The target was a JAB1/MPN/MOV34 metalloenzyme domain-containing protein.

Target sequence: MTNIATWVLKAVPGDCKSTIGHVVIESSTYNGVWKEIDQDKNMVIVGWYHSHPNIGIFLSGTDKRNMRLYHYKPYQIAIVIDPIQNLRGTFGWQNGKLKRLGDRSIIFGGDYKKYFHGNRKYGDKFSWENENIILKKVYISKDAVNTMEDHTRQGIPYEVGGLLIGRPSIIENEQ

Starting minibinder sequence: SGLTDAEYDEMVKIMGPMRKRFGFKSDDEFKAALRAFFENAVPEDAKKNPAVRAMTPGELLVRMQEDILAFFKALQ

Predicted starting complex, target first:
Amino acid sequence: MTNIATWVLKAVPGDCKSTIGHVVIESSTYNGVWKEIDQDKNMVIVGWYHSHPNIGIFLSGTDKRNMRLYHYKPYQIAIVIDPIQNLRGTFGWQNGKLKRLGDRSIIFGGDYKKYFHGNRKYGDKFSWENENIILKKVYISKDAVNTMEDHTRQGIPYEVGGLLIGRPSIIENEQ
Amino acid sequence: SGLTDAEYDEMVKIMGPMRKRFGFKSDDEFKAALRAFFENAVPEDAKKNPAVRAMTPGELLVRMQEDILAFFKALQ
């Protein structure tokens, strides 16, 4: 049983105004995602976000299918934002099941570079294909929060979304 | 997997920032590497999955990001 954390370092807004459980993203947006990944070794797509204006925080059946199809790695997450009710929720994988993570698992703000100095030992040698991986913590940078909140607010009344870039890590000394 | 030449051209555009990182000297070389990955390194059950076959180039690259990056790293 391996406990992991997901670090959300950047959010990349997609050009999508109405999505039935699927973020429609243009090629230029995907290019921007890969450009961000190129700037920092070991960055990967760690998930996606989308908005639910005035309908609250949940994953629809279509959202759950999107997780299974595009964001099925144990470190991948969905962030749902209701910019009208000012609510957020984070969903991730727990023993192969998609669950809303508790508030104590989600850490907002801060400079993640203060927690990662030098070379990460873990990311180069760990296979995310292995079973028995549990997502325990999600750290979300201030930049990613601001980007998602600005994008989702500007998108009202439409559902909008985008991709999340960051990296996973092993939690060696879980409390 | 049955991807068209135009779809590989689209993938080159999407992943263009990664070309130099892995030492590909041209878009043609990069395209050949992407073709090699999808033809030879993707599991057959993924290639046969109707939902995967319906994906756009951008969606495929999101789904297979770790596998593609590992494949390119192994070529170095």
């Amino acid at each position: 049983m391996t406990n992991i954390a997901t670090w959300v370092l950047k959010a990349v807004p997609g050009d999508c105004k109405s999505t039935i459980g699927h973020v429609v993203i243009e090629s230029s947006t995907y290019n921007g995602v890969w450009k961000e990944i190129d700037q920092d070794k070991n960055m990967v797509i760690v998930g996606w976000y989308h908005s639910h204006p005035n309908i609250g925080i949940f994953l629809s059946g279509t959202d759950k299918r999107n997780m299974r199809l595009y964001h099925y790695k144990p470190y991948q997450i969905a962030i749902v934002i209701d910019p009208i009710q000012n609510l957020r929720g984070t969903f991730g994988w727990q023993n192969g099941k998609l669950k809303r993570l508790g508030d104590r698992s989600i850490i907002f703000g801060g400079d993640y570079k203060k927690y990662f100095h030098g070379n990460r030992k873990y990311g180069d040698k760990f296979s995310w294909e292995n079973e028995n991986i549990i997502l325990k913590k999600v750290y979300i940078s201030k930049d990613a929060v601001n980007t998602m909140e600005d994008h989702t607010r500007q998108g009202i009344p439409y559902e909008v979304g985008g991709l999340l870039i960051g990296r996973p890590s092993i939690i060696e000394n879980e409390q | 997997s049955g991807l068209t030449d135009a779809e590989y051209d689209e993938m080159v555009k999407i992943m263009g920032p990664m070309r130099k990182r892995f030492g590909f000297k041209s878009d043609d070389e990069f395209k050949a590497a992407l073709r090699a990955f999808f033809e030879n390194a993707v599991p057959e059950d993924a290639k046969k999955n109707p939902a995967v076959r319906a994906m756009t180039p951008g969606e495929l690259l999101v789904r297979m990001q770790e596998d593609i990056l590992a494949f390119f790293k192994a070529l170095q």

All complexes described here were modelled, so every binding outcome is a prediction rather than a measurement.

The first variant changed binder glutamine 65 to asparagine, in helix 5, and computed binding went up sharply. Both amides lay against target Trp34 and Ile45 and hydrogen-bonded to the Ile45 backbone. Among other shifts, binder Asp67 gained a salt bridge to target Lys73. The shorter side chain may have let the helix seat better while keeping its hydrogen bond. This variant became the baseline.

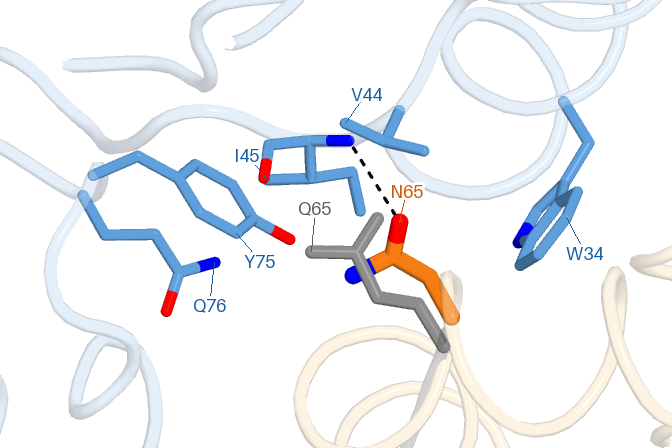
Glutamine 65 (gray) to asparagine (orange), with target Trp34, Val44 and Ile45 in blue. Only one of the repeated predictions is pictured each time, with dashes for its possible hydrogen bonds; the description keeps to bonds found in a majority of the models.

Computed binding went down when binder glutamate 66 was mutated to aspartate. The shorter acid formed a salt bridge with target Lys73 and still hydrogen-bonded to target Tyr75, but lost its packing against that ring and its hydrogen bond to target Trp128. Reach apparently mattered as well as charge, and glutamate stayed.

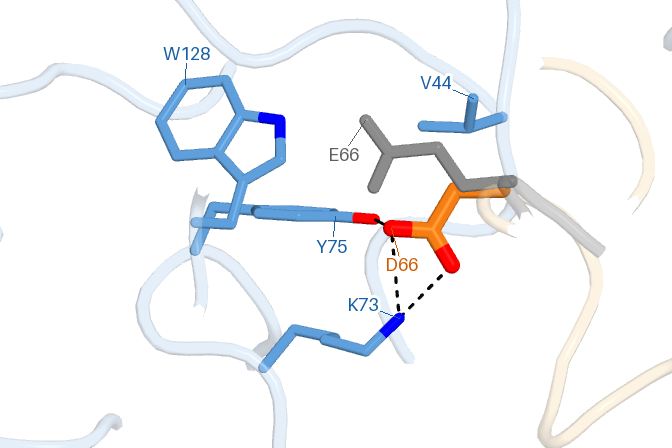
Glutamate 66 to aspartate, with target Lys73, Tyr75 and Trp128.

Mutating binder leucine 69 to glutamate, further along helix 5, left computed binding about level. Leucine had rested against target Trp34, whereas glutamate only grazed target Lys41. New hydrogen bonds elsewhere, including one from binder Asn65 to target Tyr75, may have offset the lost packing. The baseline was kept.

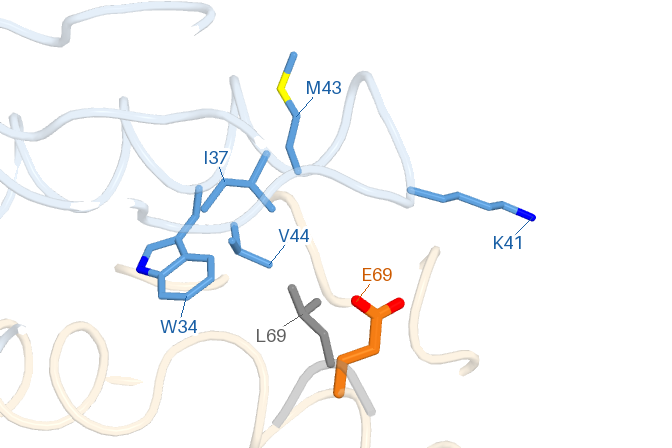
Leucine 69 to glutamate, near target Trp34, Ile37 and Lys41.

With binder glutamate 59 changed to lysine, early in helix 5, computed binding hardly moved. Either side chain leaned on target Tyr70, suggesting that this contact relied more on the carbon chain than on its terminal charge. The mutation was not carried forward.

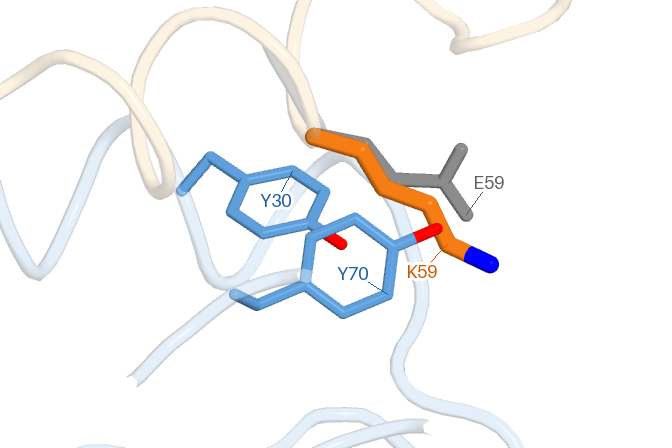
Glutamate 59 to lysine, with target Tyr30 and Tyr70.

Changing binder asparagine 65 to tyrosine sent computed binding far down. Asparagine had fitted against target Trp34 and Ile45, but with tyrosine the binder could not be placed reliably. The ring was probably too large for a site where even glutamine had fared worse, and asparagine remained.

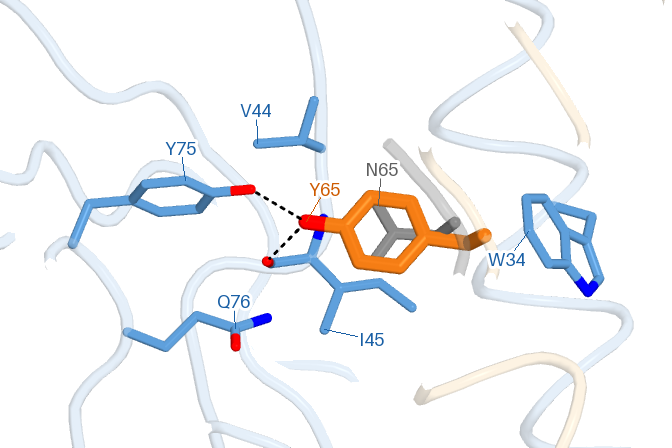
Asparagine 65 to tyrosine, with target Trp34, Ile45 and Tyr75.

In helix 4, binder alanine 51 was mutated to valine, and computed binding went down. Both residues made hydrophobic contact with target Leu69, so the contacts did not explain the drop, although a beta-branched residue generally suits a helix less well. Alanine was retained.

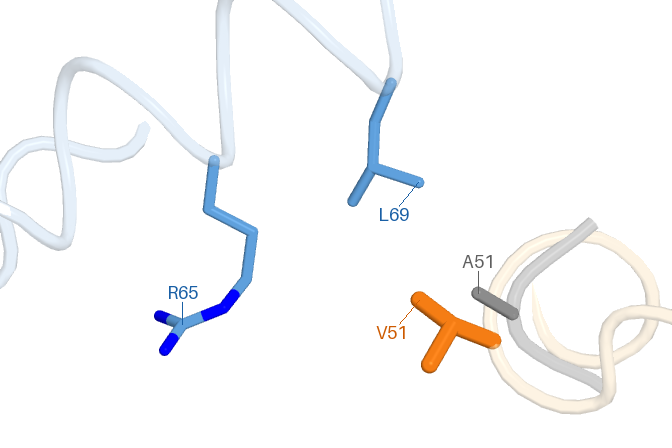
Alanine 51 to valine, beside target Arg65 and Leu69.

The next variant took binder isoleucine 14 to leucine, in helix 1, and computed binding went down. Isoleucine had nestled against target Tyr30, while leucine merely brushed target Ser27, Asn31 and Trp34. Since the two are isomers, the likely cause was branching rather than size. The baseline stood.

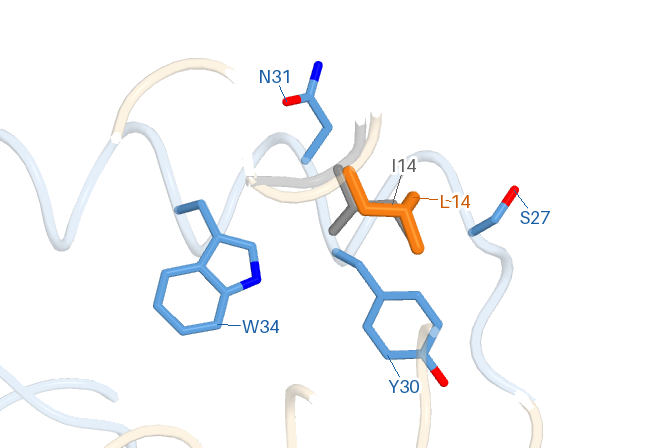
Isoleucine 14 to leucine, with target Ser27, Tyr30, Asn31 and Trp34.

When binder leucine 61 was changed to tyrosine, in helix 5, computed binding went down steeply. The ring kept leucine's contact with target Trp34 and also reached target Tyr30 and Ile45, but binder Met18 lost target Ile37 and Asp38. The added bulk may have displaced helix 1, so broader contact at one position was no guarantee of a better interface. Leucine stayed.

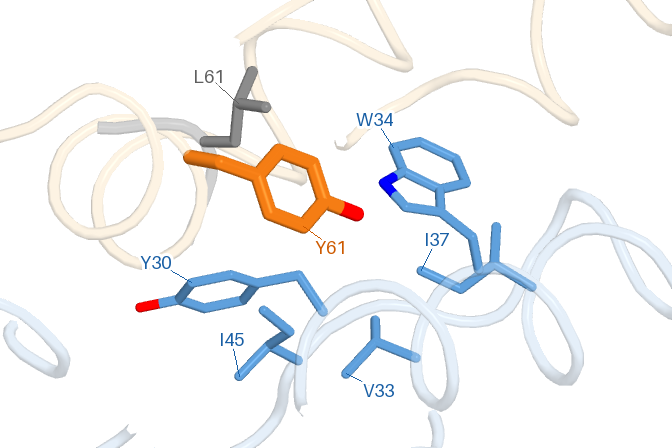
Leucine 61 to tyrosine, among target Tyr30, Trp34, Ile37 and Ile45.

Mutation of binder methionine 55 to phenylalanine, in the loop before helix 5, brought computed binding far down. Both residues met target Leu69 and Tyr70, but binder Ala51 lost touch with that leucine. A rigid ring perhaps fitted this patch less well than flexible methionine, which was kept.

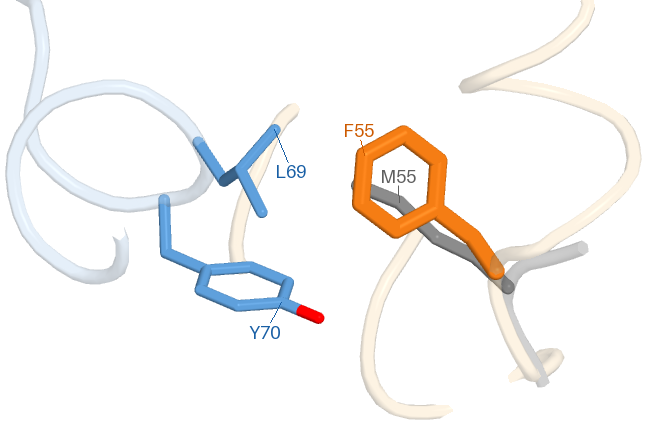
Methionine 55 to phenylalanine, with target Leu69 and Tyr70.

One variant combined glutamate 59 to aspartate, arginine 63 to lysine and glutamate 66 to aspartate in binder helix 5, and computed binding went down greatly. In the baseline, Arg63 lay along target Tyr72 and hydrogen-bonded to the backbone of target Leu69, while the glutamates reached target residues including Tyr70 and Tyr75. The variant gave no dependable complex and was dropped. Shortening all three side chains may have cost these contacts, though only the mutation at 66 had been tried alone.

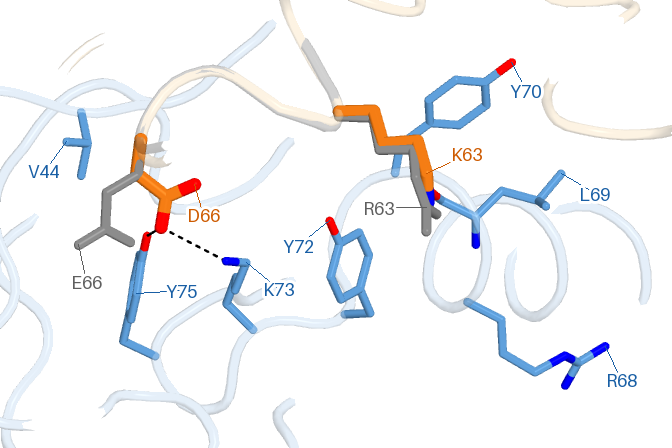
Glutamate 66 to aspartate and arginine 63 to lysine, with target Leu69, Tyr72 and Tyr75.

The binder mutations methionine 18 to leucine, valine 62 to isoleucine and alanine 70 to arginine came together, and computed binding went up. In helix 1, Leu18 kept target Trp34 and Asp38 but lost Ile37. In helix 5, Ile62 retained target Tyr30 and Ile45 and extended to Leu163. Arg70 sat near the like charge of target Lys73, where alanine had made no lasting contact. Fuller hydrophobic packing at 62 was a plausible cause, but no mutation was isolated. All three entered the baseline.

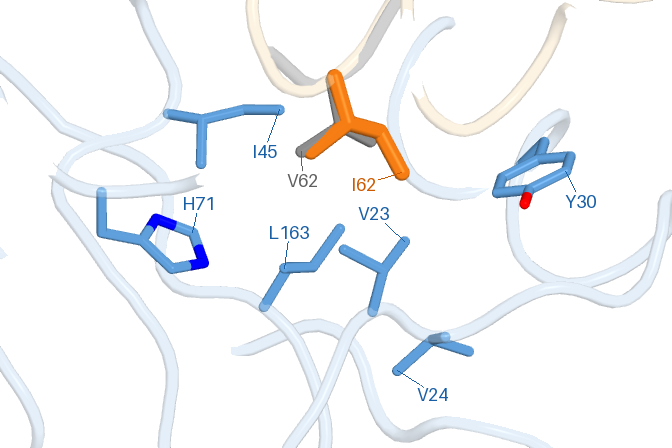
Valine 62 to isoleucine, with target Tyr30, Ile45 and Leu163.

On this baseline, binder isoleucine 14 to leucine, glycine 58 to alanine and lysine 73 to arginine together drove computed binding far down. Leu14 kept the contact with target Tyr30, and Ala58, like glycine, only skimmed that ring. Arg73 hydrogen-bonded to the backbone of target Lys41, whereas lysine had just brushed target Asn42. Meanwhile, binder Arg21 traded its hydrogen bonds to the target Ile37 and Lys41 backbones for bonds with Asp38. Competition between the arginines was one possible explanation, and the variant was set aside.

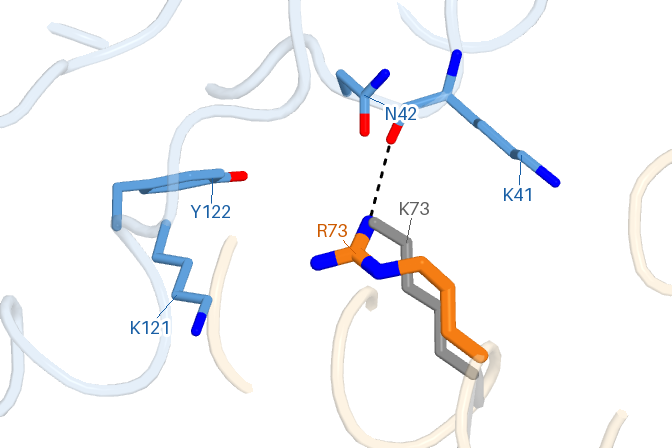
Lysine 73 to arginine, near target Lys41 and Asn42.

Combining binder isoleucine 14 to leucine, proline 17 to threonine and asparagine 65 to glutamine took computed binding down sharply. Leu14 still met target Tyr30, but Thr17 only grazed target Trp34 and Lys35, against which proline had sat. Gln65 kept the hydrogen bond to the target Ile45 backbone, while binder Leu18 lost target Trp34 and binder Ile62 lost target Leu163. Given the first variant, glutamine probably contributed, although its share was unknown. None of the mutations was kept.

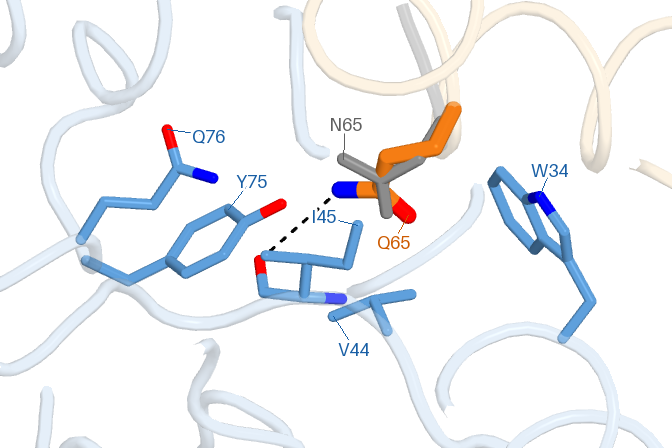
Asparagine 65 to glutamine, with target Trp34, Val44 and Ile45.

By itself, binder glycine 58 to alanine, in helix 5, left computed binding essentially unchanged. The added methyl group turned a glancing contact with target Tyr30 into packing, without evident benefit. Glycine remained in the baseline.

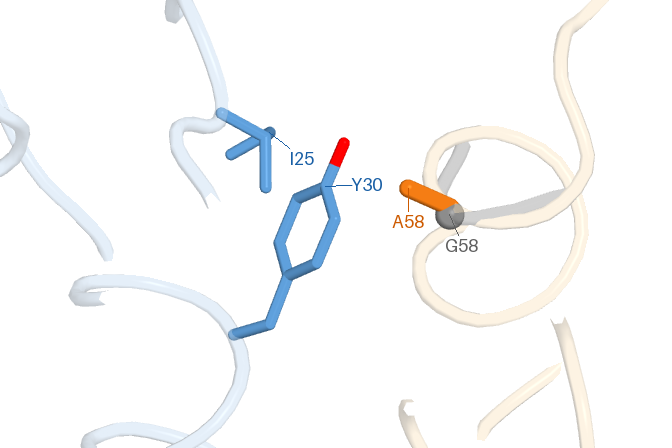
Glycine 58 to alanine, beside target Ile25 and Tyr30.

After binder aspartate 67 was mutated to tyrosine, also in helix 5, computed binding went far down. Aspartate had formed a salt bridge with target Lys73, which a neutral ring cannot replace. Lost charge or added bulk could have been responsible, but the modelled complex was too uncertain to tell. Aspartate stayed.

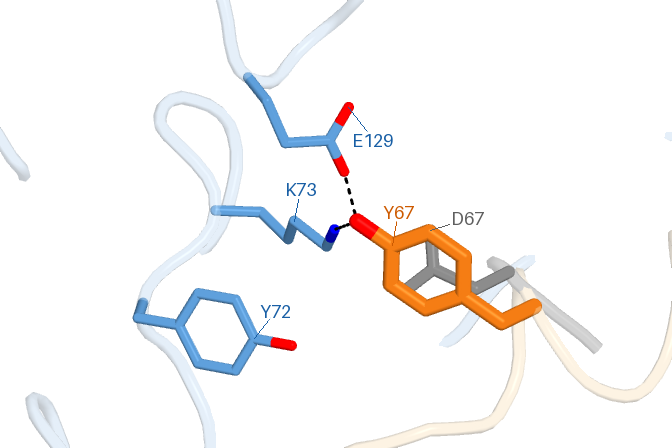
Aspartate 67 to tyrosine, with target Tyr72, Lys73 and Glu129.

Changing binder glycine 58 to isoleucine moved computed binding down. Isoleucine pressed against target Tyr30, which glycine had scarcely reached, and binder Ala51 lost target Leu69. Since alanine had been tolerated, the site seemed to have room for only a small side chain. The baseline held.

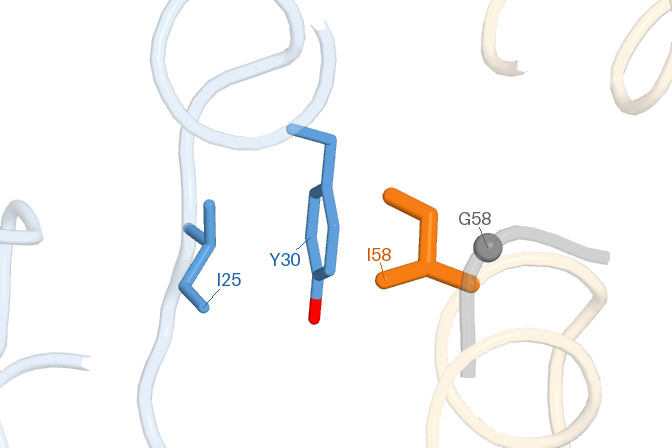
Glycine 58 to isoleucine, beside target Ile25 and Tyr30.

With binder isoleucine 14 to leucine, glycine 58 to alanine and phenylalanine 71 to tyrosine combined, computed binding stayed about the same. Leu14 exchanged target Tyr30 for faint contact with Asn31 and Trp34, Ala58 met target Ser27, and neither ring at binder position 71 engaged the target steadily. Leucine at 14 was thus not always costly. The result also cast suspicion on binder Arg73 in the similar earlier combination, unless Tyr71 compensated here. The variant was not adopted.

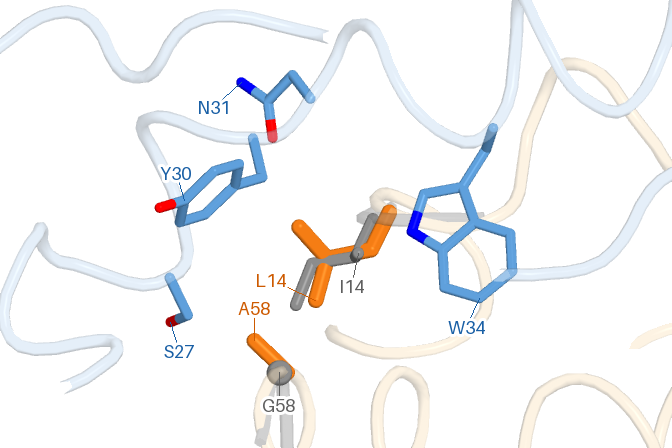
Isoleucine 14 to leucine and glycine 58 to alanine, with target Ser27, Tyr30, Asn31 and Trp34.

The best design overall carried methionine 18 to leucine, valine 62 to isoleucine, glutamine 65 to asparagine and alanine 70 to arginine. Its computed binding was far above that of the start, and its interface was predicted with confidence.

Final sequence: SGLTDAEYDEMVKIMGPLRKRFGFKSDDEFKAALRAFFENAVPEDAKKNPAVRAMTPGELLIRMNEDILRFFKALQ

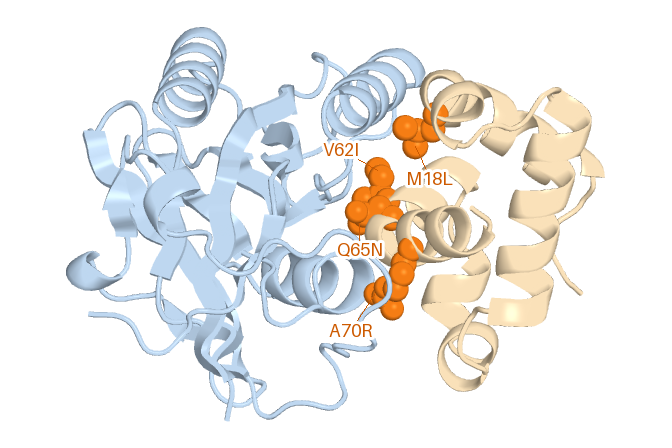
The final complex, with the target in pale blue, the binder in pale orange and the side chains that differ from the start as orange spheres.

The predictions favored a binder that covered target Tyr30, Trp34 and Ile45 with moderately sized nonpolar residues: Ile14, Met15, Pro17 and Leu18 from helix 1, and Leu61 and Ile62 from helix 5. Against target Leu69 they preferred a small alanine at binder position 51 and a flexible methionine at 55.

Among the binder's polar positions, they favored a short amide at 65 for the target Ile45 backbone, a long acid at 66 for target Tyr75 and Trp128, and aspartate at 67 for target Lys73. Binder Arg21 and Arg63 added hydrogen bonds to the target backbone, though neither was tested alone. The changes to avoid in the binder, on these predictions, were aromatic rings at 55, 61, 65 and 67, beta-branched residues at 51 and 58, and a shorter acid at 66.